User: The target is the ferric uptake regulation protein.

Target sequence: MTSRNELTRNQSLVFDALAKAEGPLSAYTILDKLRDDGFRAPLQVYRALDKLVDFGIVHRVESLNAFVACAHPDCGQHGVVAFAICDKCGHVSEFSDDVIEDQVRGRASSNGFKLSKTTIEIRGTCANCLNS

Starting minibinder: GKKRKKMRKKLQKLFKKMKKEIKKKLKKKGKLTLNDFERIMLKYMKEFLKENPEEDEFTDELFLRMFMPFLEEVKRMVKKAEKKNQ

Here is the predicted structure of the unmutated complex.
Amino acid sequence: MTSRNELTRNQSLVFDALAKAEGPLSAYTILDKLRDDGFRAPLQVYRALDKLVDFGIVHRVESLNAFVACAHPDCGQHGVVAFAICDKCGHVSEFSDDVIEDQVRGRASSNGFKLSKTTIEIRGTCANCLNS
Amino acid sequence: GKKRKKMRKKLQKLFKKMKKEIKKKLKKKGKLTLNDFERIMLKYMKEFLKENPEEDEFTDELFLRMFMPFLEEVKRMVKKAEKKNQ
């Protein structure tokens, strides 16, 4: 099983670009940022992202068609990741909550639904933008 | 060789499928947002990678060479659709 320390060069470069970013990056933006590191084709970026998402250390923000490095210390151990997206500035904050996770998992289980992945995205105005 | 011809045909099919879905979206909405394009790209990249998961320099280079004309064609289709809806 591949650990984070066993990432390929391309996977490491994509992860590092996401970890240094101030917000989510699209695959196209990642490609542009990594041009000098040998990334020329979008397929190279999507291949790395696919693996990084499978490892649980990168998350796709579905509403933005963009990706973020996992901010959680227990990266890859949670089944539920939630994002708060500011409609004004585009800031994305990630959170995980055991109560939310338990409620979602419990609801799926009681309905006989086999849960494979949960993503929660909320939209609104962040504290900084509310004070502007 | 035979492997290279097979890969070229796979990629031709891939780009043909993407063009078809883009045409469908343009016909339905009259425009193609960046978000629409990225969703289509992600869908077909995942499909392709499921069948062709391995890193291969020939495949990546060939993809890039086919991708650039594909982008130009998409730009033309979008411009044509925008004029028709004015």

Reply: Every structure and effect here comes from a prediction model, and none from a binding measurement.

User: What does F to I at binder position 48 do?

Reply: Computed binding stays about level, and the starting design remains the baseline. In helix 2, either side chain rests against target L43, so the ring seems dispensable.

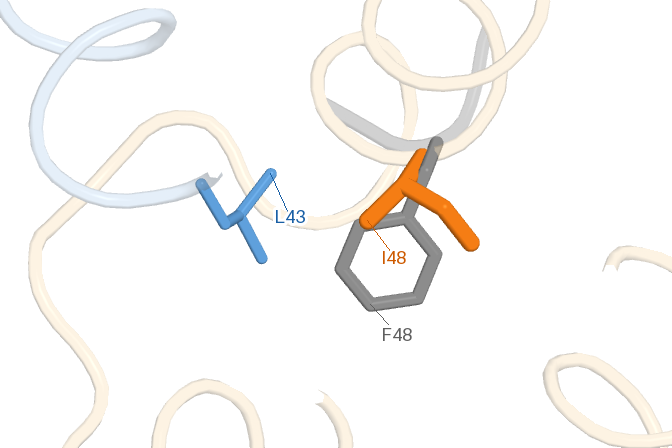
F to I at position 48 beside target L43, with the old side chain gray, the new one orange and the target blue. Here and below, any dashes link polar atoms that lie close in one sampled model; the text follows the consensus of the predictions, so the two can differ.

User: And N to D at position 35 with L to A at 64?

Reply: Computed binding goes up, making this the baseline. In helix 2, D35 loses the hydrogen bonds to target N65. In helix 3, A64 keeps target R40 but leaves A41. Binder M45 also gains target L43. These contacts don't clearly explain the gain, and neither replacement can be credited alone.

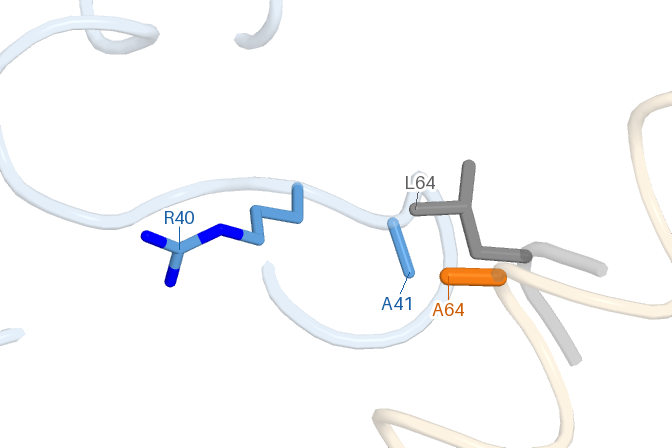
L to A at position 64, with target R40 and A41.

User: What about L to D at position 49?

Reply: By the model, this variant is far less likely to bind. L49, in helix 2, nestles against target L43, Y46 and R47, whereas the aspartate variant cannot be placed reliably. Burying a charge there is probably costly.

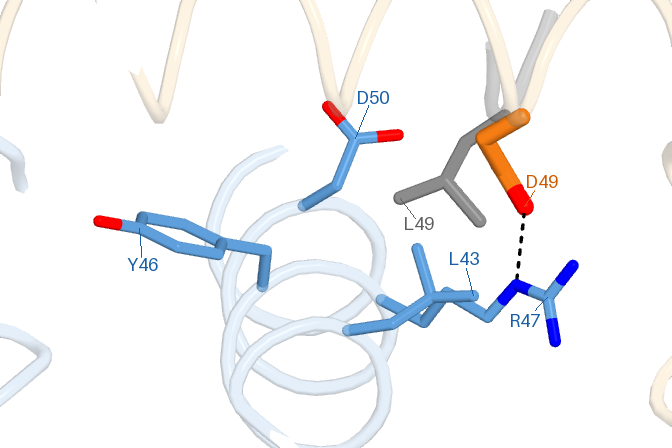
L to D at position 49, with target L43, Y46, R47 and D50.

User: L to I at position 42, plus F to L at 67?

Reply: Computed binding drops sharply. Position 42, in helix 2, keeps target Y46 but loses R60, while 67, in helix 3, keeps target P42 but loses Y28. Both stay hydrophobic, suggesting that shape matters at one or both.

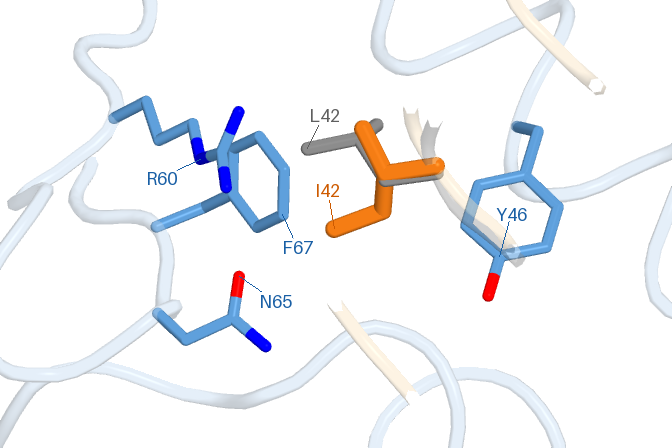
L to I at position 42, with target Y46, R60, N65 and F67.

User: L to N at position 42, with E to K at 61?

Reply: Computed binding goes down. N42 still meets target Y46 and hydrogen-bonds to R60, which may not compensate for leucine's nonpolar surface. Position 61, in helix 3, has no lasting target contact either way, though its charge reversal could contribute.

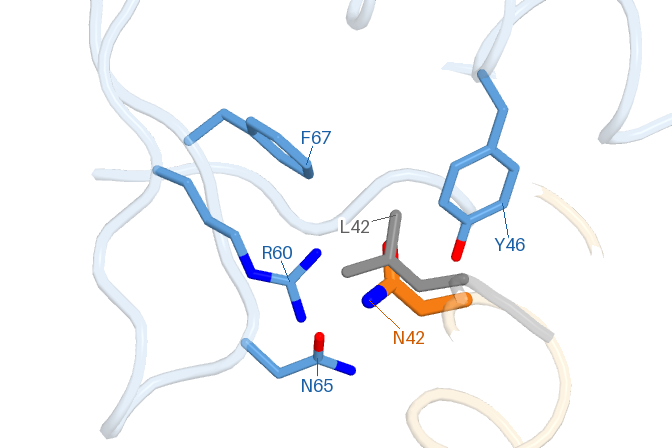
L to N at position 42, with target Y46 and R60.

User: How about E to P at position 38 and F to V at 63?

Reply: The model finds binding less likely. P38 settles against target S26, V63 loses target A41, and binder R39 loses its hydrogen bond to target E62. Proline may disturb helix 2, or valine may fit poorly in helix 3.

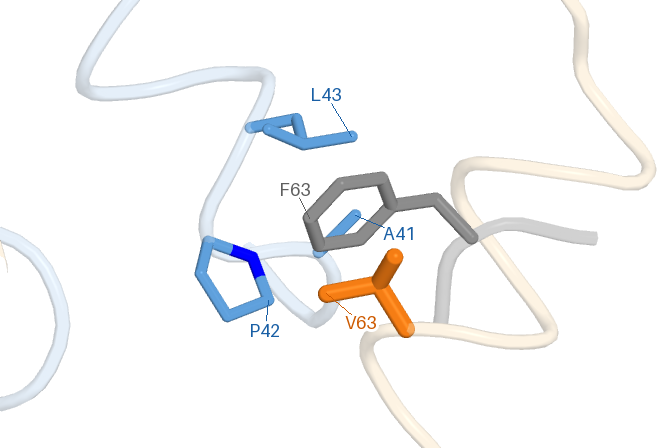
F to V at position 63, with target A41, P42 and L43.

User: D to E at position 35, with E to L at 55?

Reply: Computed binding falls steeply. E35 grazes target S63 instead of N65, and loop position 55 shifts from target R47 to L43. Binder K46 also ends up near target R60, where the positive charges may repel.

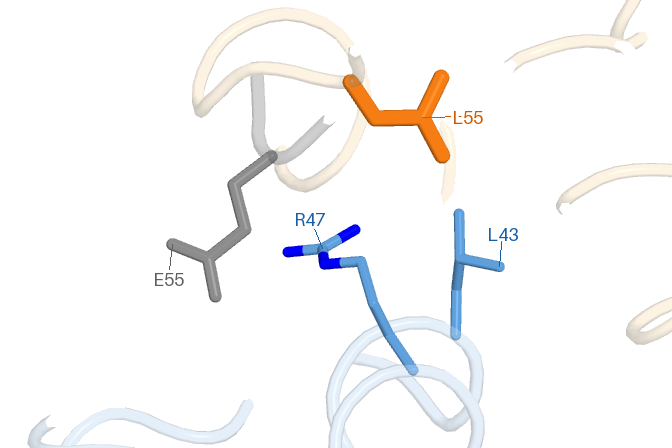
E to L at position 55 near target L43 and R47, with the old binder overlaid on the new pose.

User: And D to E at position 35 with E to P at 55?

Reply: This too is far less likely to bind, by the model. P55 touches target L43 and R47, with a backbone hydrogen bond to the latter, but binder R39 loses target E62 and N65. Both variants lengthen residue 35 and remove the acid at 55, so either change could be responsible.

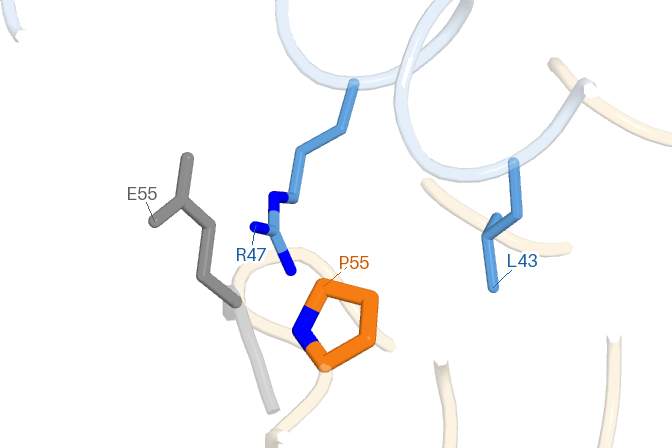
E to P at position 55 near target L43 and R47, with the old binder overlaid on the new pose.

User: L to I at position 42, with D to E at 60?

Reply: Computed binding goes far down. I42 retains target Y46 and R60 here, and E60, in helix 3, keeps the salt bridge to target R47 while adding L43. The contacts don't explain the loss, although both variants containing I42 fare badly.

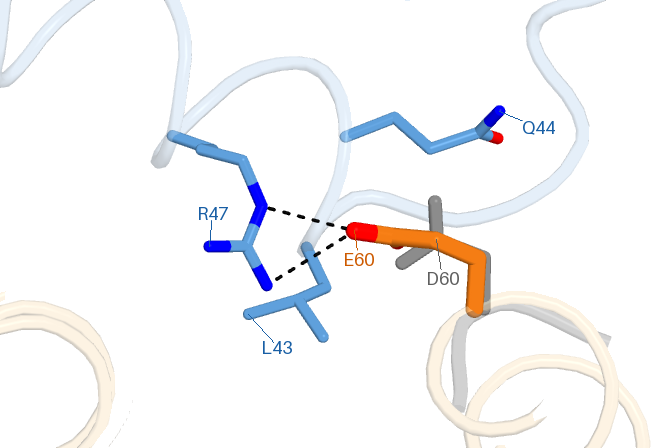
D to E at position 60, with target L43, Q44 and R47.

User: R to G at position 39, plus F to I at 67?

Reply: The model makes binding much less likely. Glycine gives up arginine's hydrogen bond to the target E62 backbone and may loosen helix 2. I67 loses target Y28 and only brushes P42. Either loss could matter.

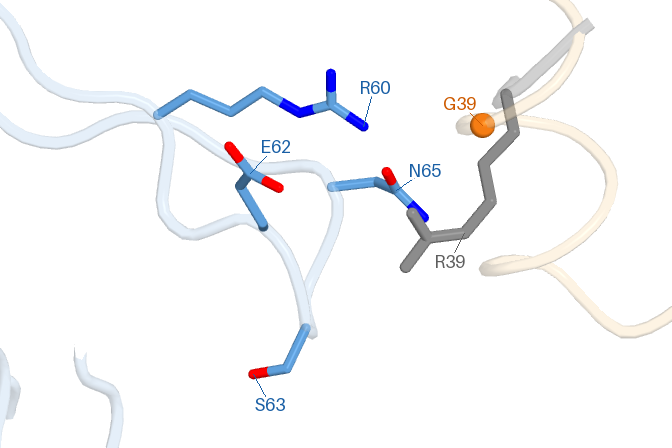
R to G at position 39, with target R60, E62, S63 and N65.

User: What about E to D at position 55 and F to A at 63?

Reply: Computed binding is essentially unchanged, so the baseline stays. D55 forms a salt bridge with target R47, while A63 keeps target L43 but loses A41 and P42. The effects may cancel, or both may be small.

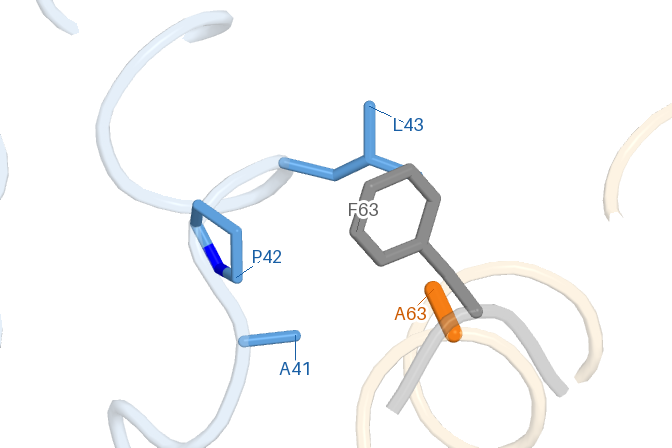
F to A at position 63, with target A41, P42 and L43.

User: F to I at position 63, with F to Y at 67?

Reply: Computed binding drops a long way. I63 holds only target L43, Y67 trades target Y28 for A41, and binder R39 loses target E62 and N65. Since alanine at 63 is tolerated in another pairing, tyrosine's hydroxyl or isoleucine's branching is a likelier cause than lost bulk.

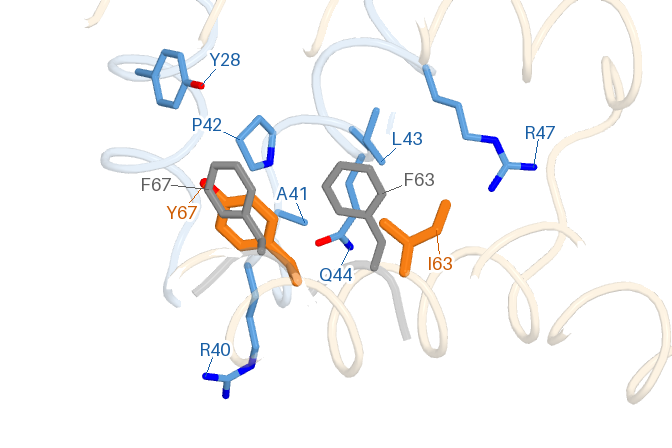
F to I at position 63 and F to Y at 67, with target Y28, A41, P42 and L43.

User: L to P at position 49?

Reply: Binding becomes far less likely, by the model. No reliable arrangement emerges to replace leucine's fit against target L43, Y46 and R47. Proline lacks a backbone hydrogen-bond donor and probably distorts helix 2.

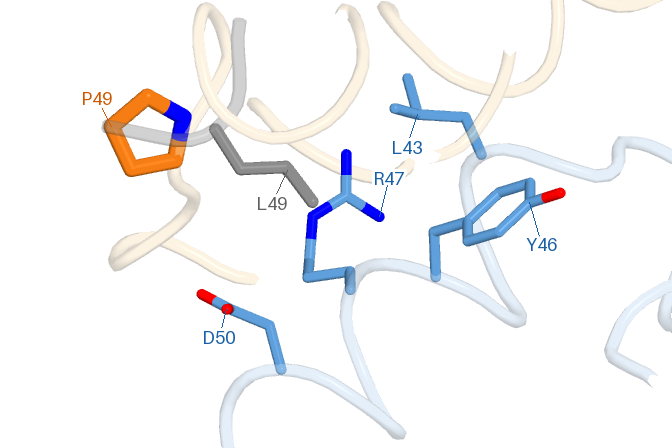
L to P at position 49 near target L43, Y46 and R47, with the variant overlaid on the earlier pose.

User: And L to F at position 49?

Reply: Computed binding goes down, though less than with aspartate or proline. The ring keeps leucine's partners and reaches target D50, but binder D60 loses its salt bridge to target R47, and binder M45 loses target L43. The extra bulk may displace its neighbours.

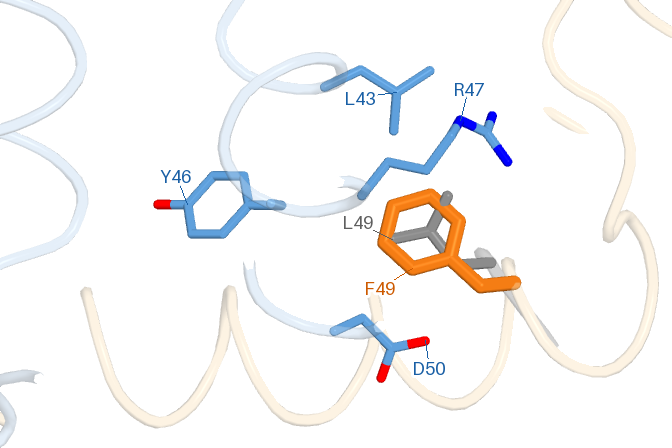
L to F at position 49, with target L43, Y46, R47 and D50.

User: M to E at position 41?

Reply: The model finds this variant more likely to bind, and it becomes the baseline. M41, in helix 2, only skims target P42 and Y46. E41 lies against both and against target Y28, hydrogen-bonding to the two tyrosines, whose hydroxyls plausibly suit a carboxylate. Binder E57 also gains a salt bridge to target R40.

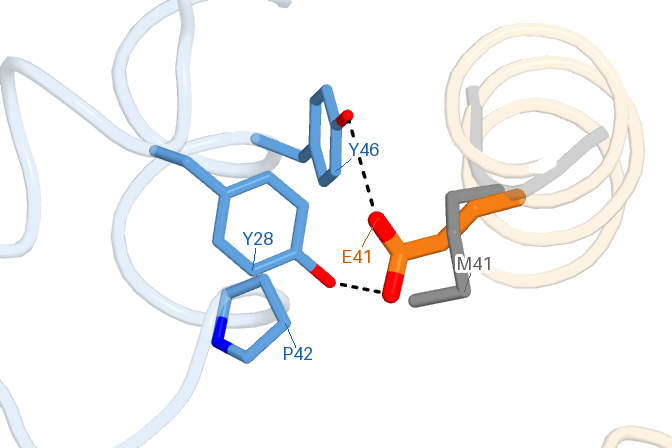
M to E at position 41, with target Y28, P42 and Y46.

User: F to H at position 67?

Reply: Computed binding holds steady, and the baseline keeps F67. Histidine stays against target P42 and hydrogen-bonds to Y28, but binder E41 loses target P42 and Y46, perhaps offsetting the new bond.

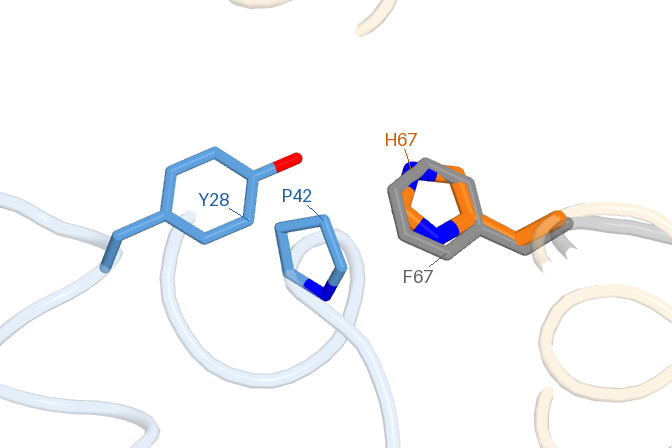
F to H at position 67, with target Y28 and P42.

User: E to K at position 72?

Reply: Binding is about as likely, by the model, and the replacement is not kept. Neither side chain at this helix 3 position steadily touches the target, which probably explains the indifference.

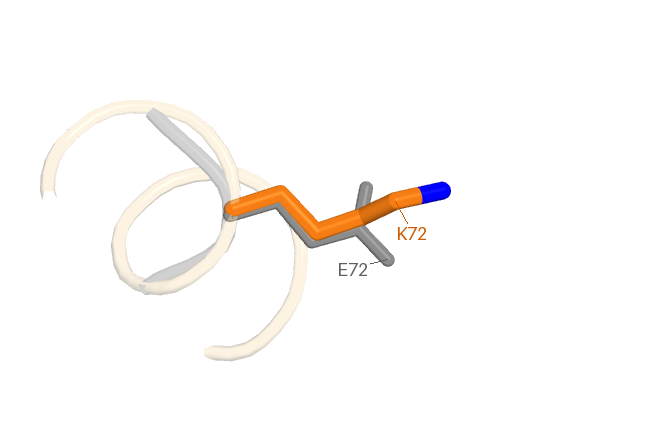
E to K at position 72, with no target residue near enough to draw.

User: M to L at position 45, together with F to H at 67?

Reply: Computed binding is again about the same, leaving the baseline in place. L45, in helix 2, covers target P42, L43 and Y46 as methionine does. H67 again bonds to target Y28 while binder E41 loses contacts. Given the result for H67 alone, leucine appears an adequate substitute.

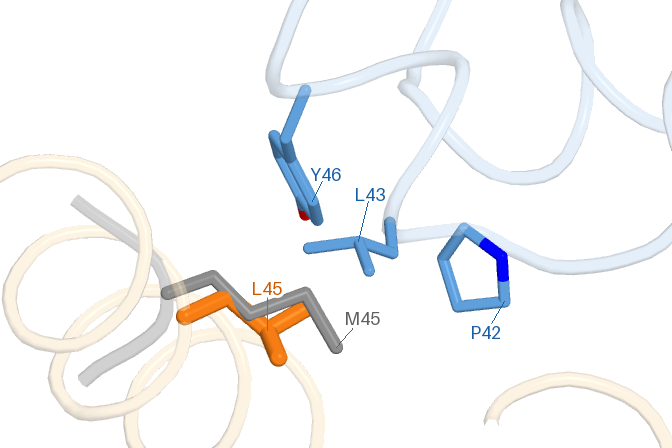
M to L at position 45, with target P42, L43 and Y46.

User: Which design is best overall?

Reply: The one carrying N to D at position 35, M to E at 41 and L to A at 64. By the model, it is far more likely to bind than the starting design, and its interface is confidently predicted.

Final sequence: GKKRKKMRKKLQKLFKKMKKEIKKKLKKKGKLTLDDFERIELKYMKEFLKENPEEDEFTDELFARMFMPFLEEVKRMVKKAEKKNQ

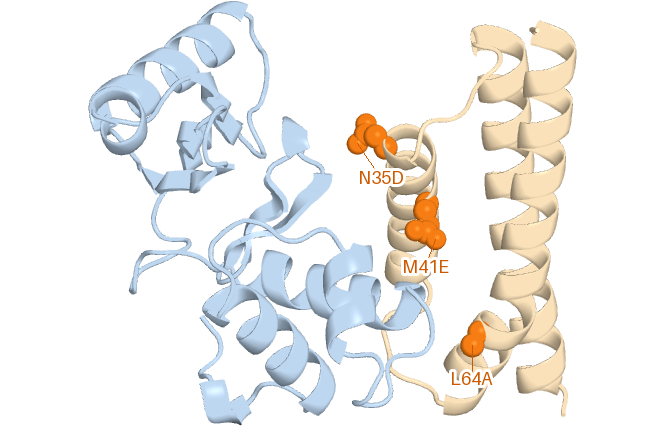
The final complex, with the target pale blue, the binder pale orange and the side chains that differ from the start as orange spheres.

User: What does this target want from a binder?

Reply: The predictions favor a hydrophobic helical face over target P42, L43 and Y46, supplied by binder positions 42, 45, 48, 49, 63 and 67. Leucine is preferred at 49 and apparently at 42. Position 45 accepts methionine or leucine, 48 phenylalanine or isoleucine, and 67 phenylalanine or histidine, both of which reach target Y28.

Around that face, they favor polar partners: binder E41 for target Y28 and Y46, binder D60 and E57 for target R47 and R40 respectively, and binder R39 for the target backbone at E62 and S63.

They argue against aspartate, proline or phenylalanine at 49. Less certainly, because these come only in pairs, they disfavor isoleucine or asparagine at 42, proline at 38, glycine at 39, leucine, isoleucine or tyrosine at 67, and glutamate at 35 combined with losing the acid at 55.